The target is a PqqD family protein from Chloroflexota.

Target sequence: MAEKRAAKRPYPAPGYHVEELDGEILLFNMSSQKILHTNQTGALVWKLCNGERTAEEIARLLQAAYPDAAAQIGAEVPLILDSFAAEGALAWR

Starting minibinder sequence: SNNDDGADDDTNPKDVARLGRRRIAHFRARIAELERTGGDPAEIADLKRRLSLLLMIDAITERRIAQ

Co-folded model of the target and the binder:
């Protein structure tokens, strides 16, 4: 599943509400009552999920912005996207 | 920031409650300030709608902690 999304561009699925504080976010779906919390790294990934960027491009942007954490970002971005997708928070185009 | 282990379903209900309650407090304070100063009614209405949603999240989270 994740590999089939490599060329696609994630964007927010309908039905999720977002609240941000101190660089962290809560995502809430009223119909499913699913709640997802993520830290500042996941919040940055979420903001870049606007339908304009592949997962690789998202990782590269964050690695360029935070070079001291580049290896960690490279490992974490696909896992964060998988977590959002598992909760139904992302669509792909 | 980098304390989160990352990818799993590791949404901790205590983190949800912590962040949600801080956001609730910020919204209550902002609404009170706008009402006191005659602020934009559309902004007040939006904040009240979002506060309602945060209170719902808090109630769900508390039930899950109690389980």
């Amino acid at each position: 599943m994740a590999e089939k999304r490599a060329a696609k561009r994630p964007y927010p699925a309908p039905g999720y509400h977002v609240e941000e504080l101190d660089g962290e976010i809560l995502l809430f779906n009223m119909s499913s009552q699913k709640i997802l919390h993520t830290n500042q790294t996941g919040a940055l990934v979420w903001k870049l999920c606007n339908g304009e960027r592949t997962a690789e491009e998202i990782a590269r942007l964050l690695q360029a912005a935070y070079p001291d954490a580049a290896a960690q970002i490279g490992a974490e971005v696909p896992l964060i996207l998988d977590s959002f997708a598992a909760e139904g928070a992302l669509a792909w185009r | 920031s980098n304390n989160d282990d990352g990818a799993d379903d590791d949404t901790n209900p205590k983190d949800v409650a912590r962040l949600g309650r801080r956001r609730i407090a910020h919204f209550r304070a902002r609404i009170a300030e706008l009402e006191r100063t005659g602020g934009d009614p559309a902004e007040i209405a939006d904040l009240k709608r979002r506060l309602s949603l945060l209170l719902m999240i808090d109630a769900i989270t508390e039930r899950r902690i109690a389980q």

All structures and effects on binding described here are computed predictions, with no laboratory measurement behind them.

Does binding rise after the replacement D15R, in the binder's first helix, where the aspartate rests against the target's H37? No, it is predicted to fall. The mutant cannot be placed reliably on the target, so there are no contacts to explain why. The starting sequence remains the template, meaning the best design so far, on which each mutant is built.

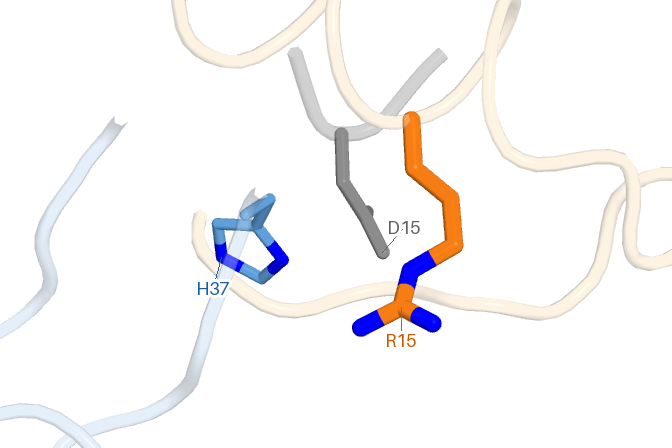
D15R beside the target's H37, with the old side chain in gray, the new one in orange and target residues in blue. Dashes in these pictures mark polar contacts in a single prediction; the text counts only contacts that most of the models share.

What does D4F do to binding, given that this aspartate in the binder's opening loop only grazes the target's E76? Predicted binding becomes stronger. The phenylalanine settles against the target's T41, L62, Q72 and I73, while binder D9 no longer sits near the like-charged target E87. Covering a greasy patch may help, as may removing a negative charge near E76. D4F joins the template.

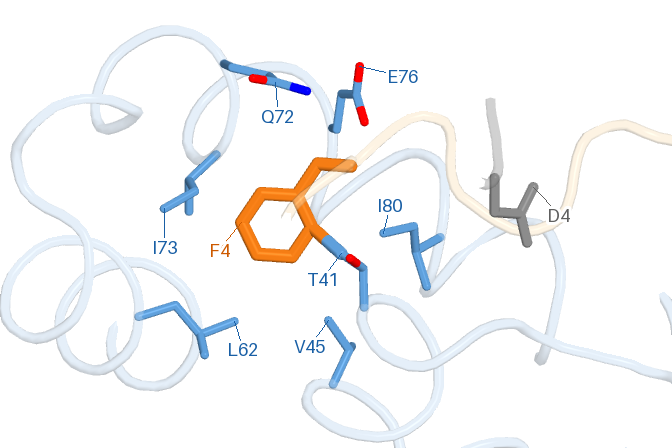
D4F among target residues T41, L62, Q72, I73 and E76, with the old binder overlaid on the new pose.

What would you anticipate from D8P+D15R, where binder D8 has no steady partner and D15 leans on the target's H37? The prediction is a decline. The proline meets the target's S83 and F84, and the arginine keeps H37 while forming a salt bridge with target E24. The loop gains backbone hydrogen bonds, but binder T11 lets go of target L36 and H37. The exchange seems unfavorable, though neither replacement can be singled out.

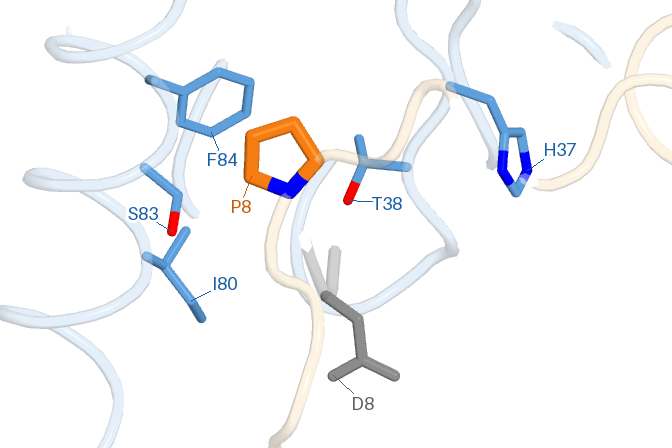
D8P near target residues T38, I80, S83 and F84, with the old binder overlaid on the new pose.

Imagine the template with D15I+V16I, changing the residue on the target's H37 and its neighbor on the target's L26 and I35. How would affinity compare? It is predicted to be far lower. Both isoleucines keep those partners, while a few contacts vanish elsewhere, including the hydrogen bond from binder T11 to the H37 backbone. These modest shifts do not explain so large a drop.

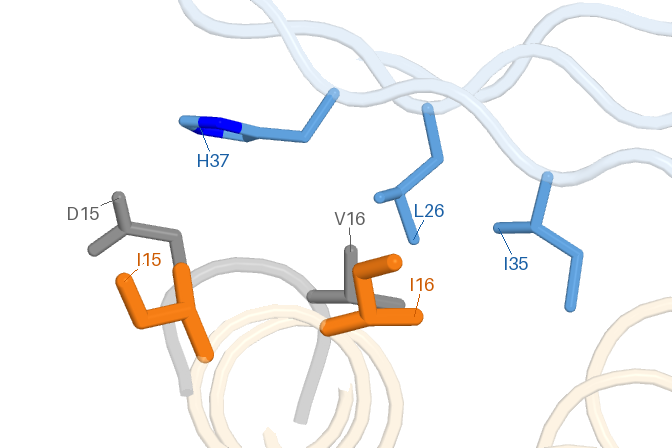
D15I+V16I against the target's L26, I35 and H37.

Does F4W+I60N enhance binding? Binder F4 lies on the target's T41, L62, Q72 and I73, and I60, in the second helix, on the target's F28, Q33 and I35. No, it sharply reduces predicted binding, and no dependable bound arrangement emerges. The larger ring may fit poorly, or asparagine may be too polar for its surroundings, but this mutant cannot separate the two.

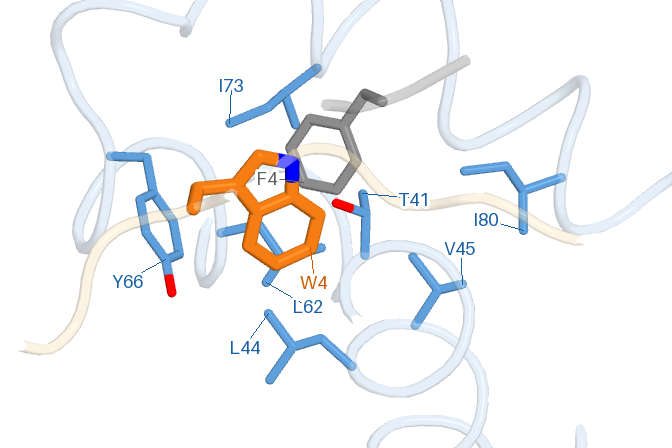
F4W overlaid on the earlier design's pose, near target residues T41, L62, Y66 and I73.

How well does the binder bind after D15R+R23I? Binder D15 touches the target's H37, while R23 forms a salt bridge with target E19, hydrogen bonds to the E20 backbone and touches L21. It is predicted to bind far better. R15 has no steady partner, I23 nestles against target E19, L21 and L26, and binder D10 gains a backbone hydrogen bond with H37. Isoleucine plausibly suits those leucines, and D15R alone was harmful earlier, but R23I has not been tested separately. Both replacements enter the template.

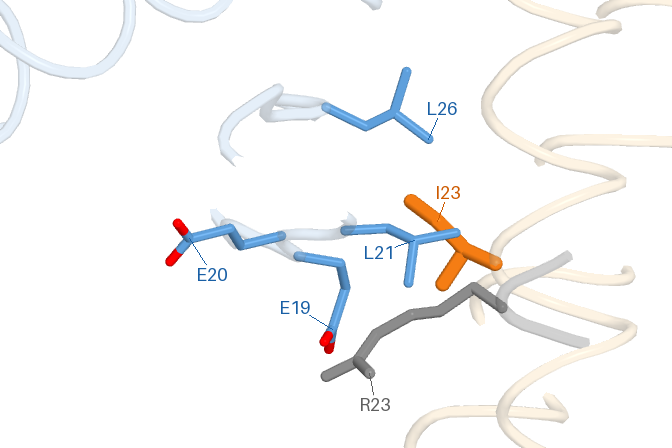
R23I with the target's E19, E20, L21 and L26.

Does binding rise after D9V+D10S? In the binder's loop, D9 touches the target's T38 and hydrogen bonds to S83, while D10 pairs backbone to backbone with H37. Yes, predicted binding rises. V9 rests on target S83 and F84, S10 preserves the backbone pairing, and binder V16 and F27 gain contacts. A nonpolar neighbor for F84 and less negative charge near an acidic surface could both contribute. The pair is carried forward.

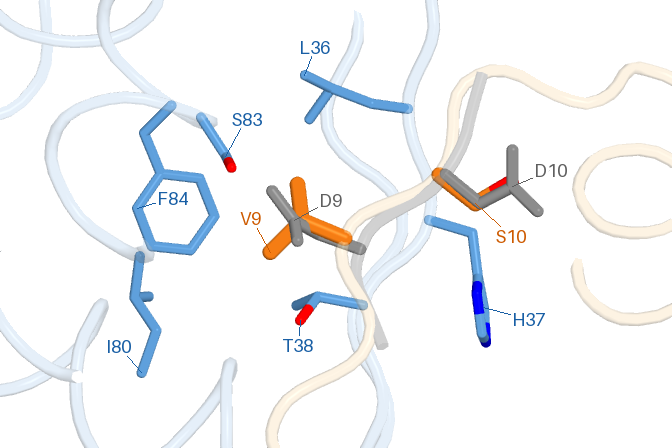
D9V+D10S near the target's H37, T38, S83 and F84.

What consequence does F4S+L54R have? Binder F4 now covers the target's T41, L62, Y66 and I73, and L54 lies against the target's E19 and F28. Modelled binding becomes much weaker. The serine finds no lasting partner, and nearby loop hydrogen bonds to target T41 and N39 disappear. R54 makes a salt bridge with E19 but leaves F28. The new charge pair apparently cannot offset the losses, which could matter at either site.

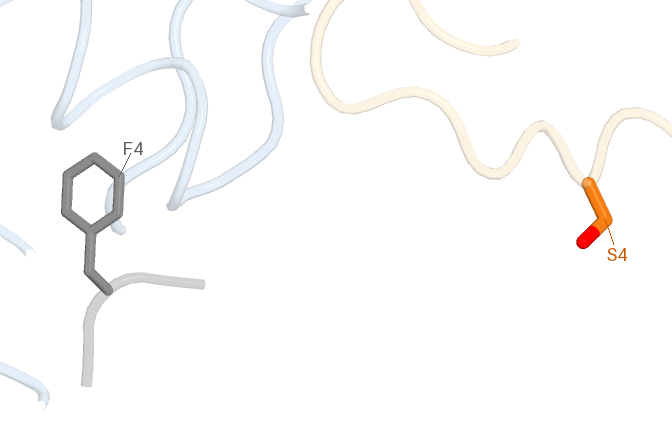
F4S with the old binder overlaid on the new pose and no target residue near enough to draw.

If you tried R22G, removing an arginine that touches the target's L21 and forms salt bridges with its D22 and E24, what would you expect? The prediction shows essentially no change, so the template stays. Glycine only brushes L21, but binder R18 picks up E24 and binder L19 reaches L21. These neighbors may be covering for the missing side chain.

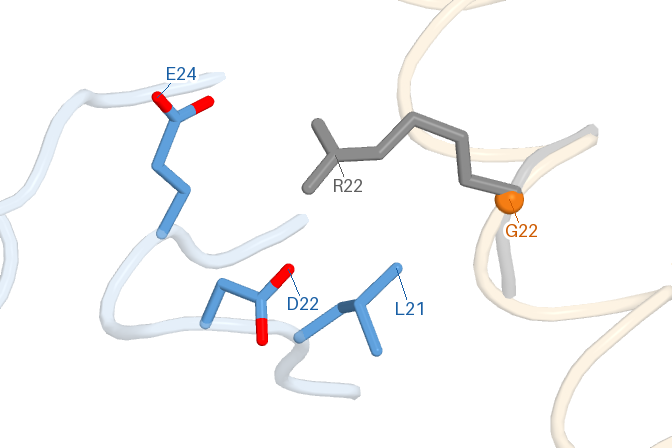
R22G beside the target's L21, D22 and E24.

How would affinity compare with V16I+L19S? Binder V16 sits on the target's L26, I35 and L36, and L19 on the target's E24, I25, L26 and H37. Computed affinity is roughly unchanged. I16 keeps the valine's partners, whereas S19 retains only H37. The leucine's broad contact therefore looks dispensable, and isoleucine at position 16 is tolerated, at least in this combination.

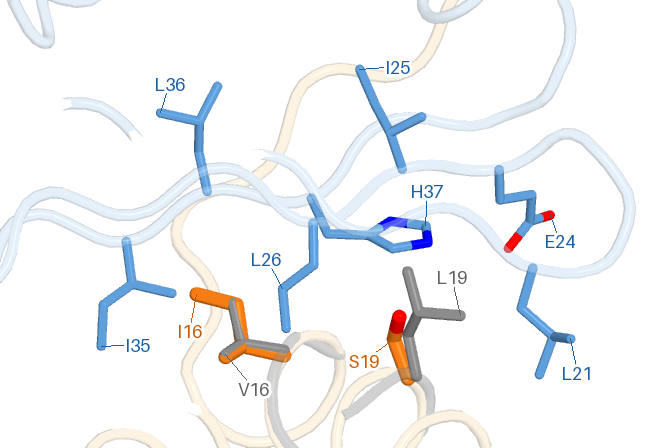
V16I+L19S with target residues E24, I25, L26, I35, L36 and H37.

Does R22D+L53Q enhance binding, when binder R22 pairs with the target's D22 and E24, and L53 touches the target's H17, F28 and M30? No, predicted binding is about the same. The new aspartate hardly reaches target L21, and the glutamine keeps only F28. Binder R18 again takes up target E24, which may explain why even reversing the charge at position 22 is tolerated.

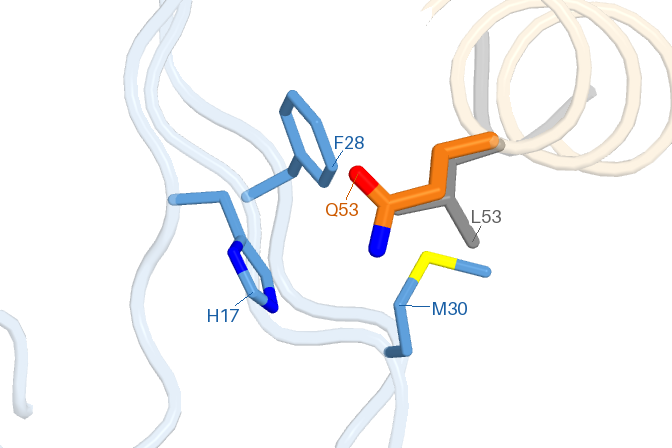
L53Q beside the target's H17, F28 and M30.

How well does the binder hold on after D5I, at a loop residue whose backbone hydrogen bonds to the target's T41? It is expected to bind about as well as before. Isoleucine makes the same bond, and binder F4 trades target L62 for A69. A contact made through the backbone probably depends little on the side chain.

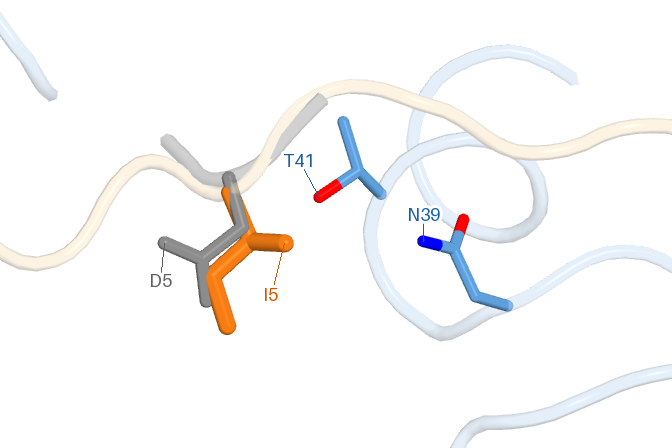
D5I near the target's N39 and T41.

Does binding rise after F4T+M56L, which replaces the ring on the target's T41, L62, Y66 and I73 and the methionine on the target's M30? No, predicted binding stays flat. L56 keeps M30, while T4 has no stable contact and binder D5 loses its bond to T41. The contacts do not explain why this costs so little. The ring is evidently not essential here, which casts suspicion on L54R in the earlier F4S+L54R mutant without proving it responsible.

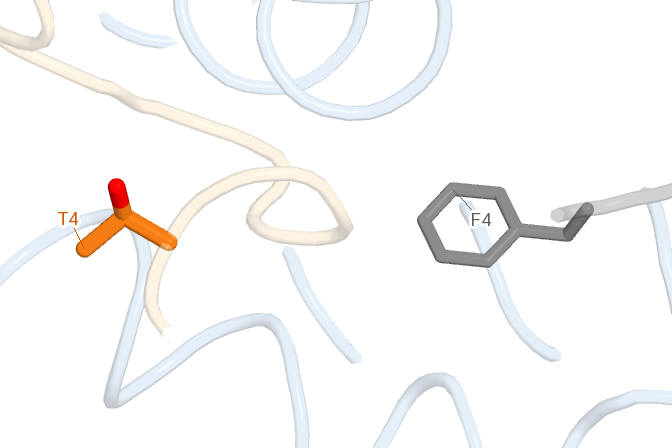
F4T with the old binder overlaid on the new pose and no target residue within drawing range.

What happens to binding with F27L+L54K, where both original residues touch the target's E19 and L54 also meets its F28? Binding is predicted to become much weaker. L27 loses touch with the target, and K54 forms a salt bridge with E19 but gives up F28. Other second-helix residues lose contact with target M30 and Q33. Both mutants with a positive charge at 54 fare badly, suggesting that nonpolar packing matters there, although each carries another replacement.

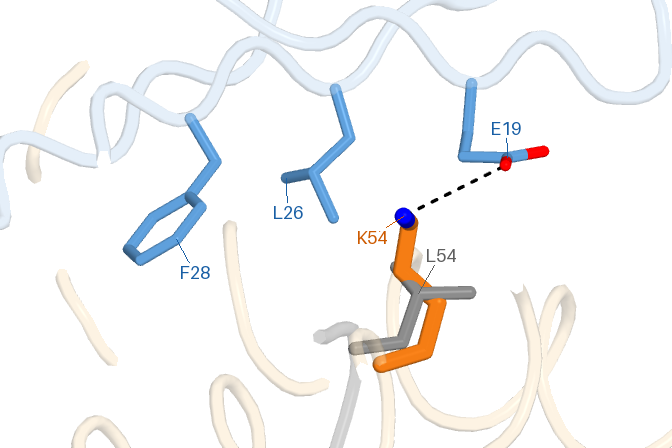
L54K with the target's E19, L26 and F28.

What would you anticipate from A7W+R64N? Binder A7 lies against the target's T41 and I80, and R64 hydrogen bonds to the backbone of target Q33. Computed binding declines. Tryptophan keeps the alanine's partners and adds target E76, but N64 holds nothing steadily and binder D5 loses its bond to T41. The bulky ring may disturb the loop, or the shorter asparagine may give up a useful anchor.

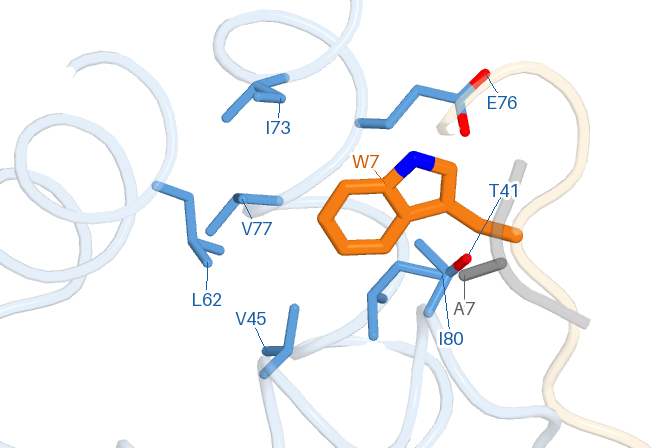
A7W among target residues including T41, E76 and I80.

Imagine changing only L19F, at the leucine spanning the target's E24, I25, L26 and H37. How would affinity compare? Predicted affinity is comparable. The ring keeps those partners and adds target L21, while binder V16 loses target L26 and binder F27 loses target E19. Gains and losses may cancel, or this position may simply be permissive, as the serine mutant suggested.

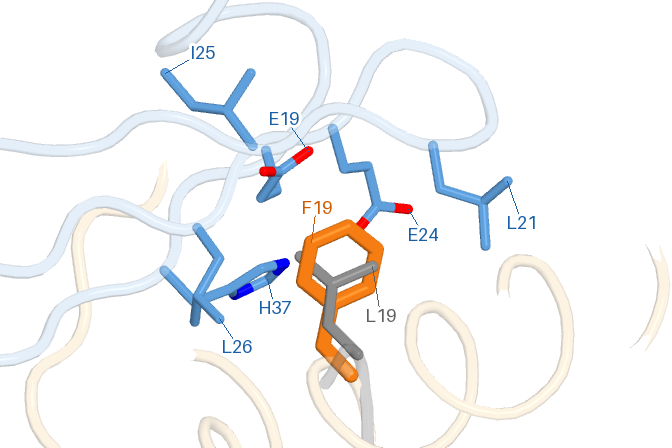
L19F against the target's L21, E24, I25, L26 and H37.

Does N3W, at a loop asparagine that only skims the target's Y66, enhance binding? No, modelled binding is essentially unaltered. The tryptophan spreads across a target patch including T41, V45, L62, Y66 and I73, and hydrogen bonds to E76. However, binder F4 leaves T41, L62 and Y66, so one ring seems merely to take the other's place.

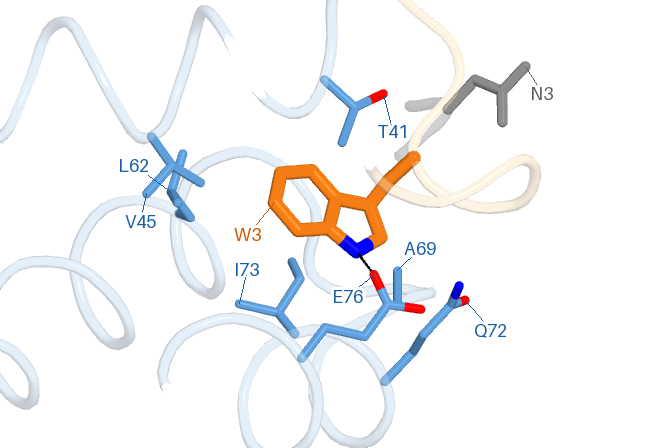
N3W near target residues T41, V45, L62, I73 and E76, with the old binder overlaid on the new pose.

How well does the binder bind after R15H+I60L, where R15 scarcely reaches the target's H37 and I60 rests on the target's Q33 and I35? It is predicted to bind about as well as before. Histidine is similarly distant from H37, and leucine keeps the isoleucine's partners, as might be expected from a swap between similar nonpolar side chains.

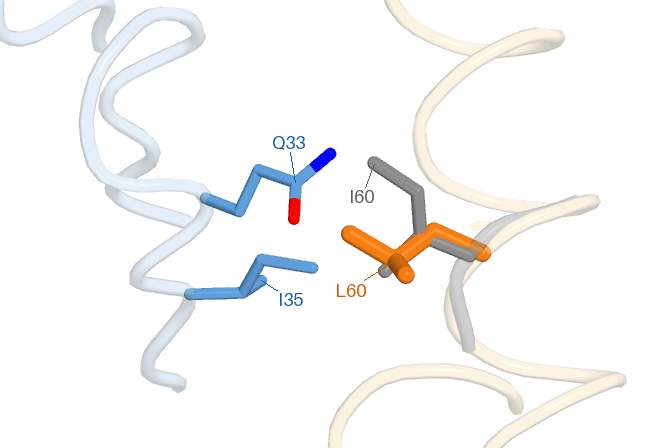
I60L beside the target's Q33 and I35.

The best design overall carries D4F+D9V+D10S+D15R+R23I. It has a confidently modelled interface and is predicted to bind far better than the starting sequence.

Final sequence: SNNFDGADVSTNPKRVARLGRRIIAHFRARIAELERTGGDPAEIADLKRRLSLLLMIDAITERRIAQ

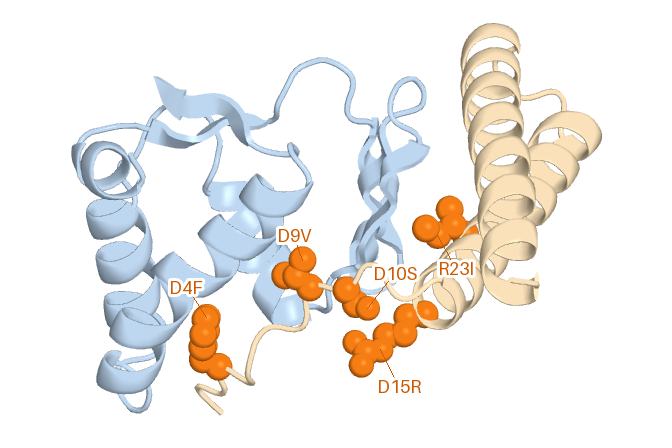
The final complex, with the target in pale blue, the binder in pale orange and side chains that differ from the start as orange spheres.

The predictions favor a binder that combines backbone hydrogen bonds with nonpolar packing. Binder residues 5, 6, 8 and 10 use their backbones to hold the target's H37, T38, N39 and T41. This loop does better with fewer aspartates, with valine at 9 against target F84 and serine at 10 favored as a pair. Phenylalanine at 4 suits the target patch around L62 and I73, although threonine is tolerated alongside M56L.

On the helices, the favored arrangement has hydrophobic side chains facing the target's strands: binder V16 and I23 over the region of L21, L26 and I35, F27 and L54 near E19 and F28, and I57 and I60 on I35. Binder R50 supplies a salt bridge to target E19, and R64 a hydrogen bond to the Q33 backbone. Positions 5, 19 and 22 accept very different side chains.

The changes to avoid, with the caution that they were tested in pairs, are a positive charge at 54, the combinations D15I+V16I and F4W+I60N, and a bulky residue at 7 together with the loss of R64. An extra salt bridge or a larger ring does not by itself promise better predicted binding, especially when it displaces packing that is already there.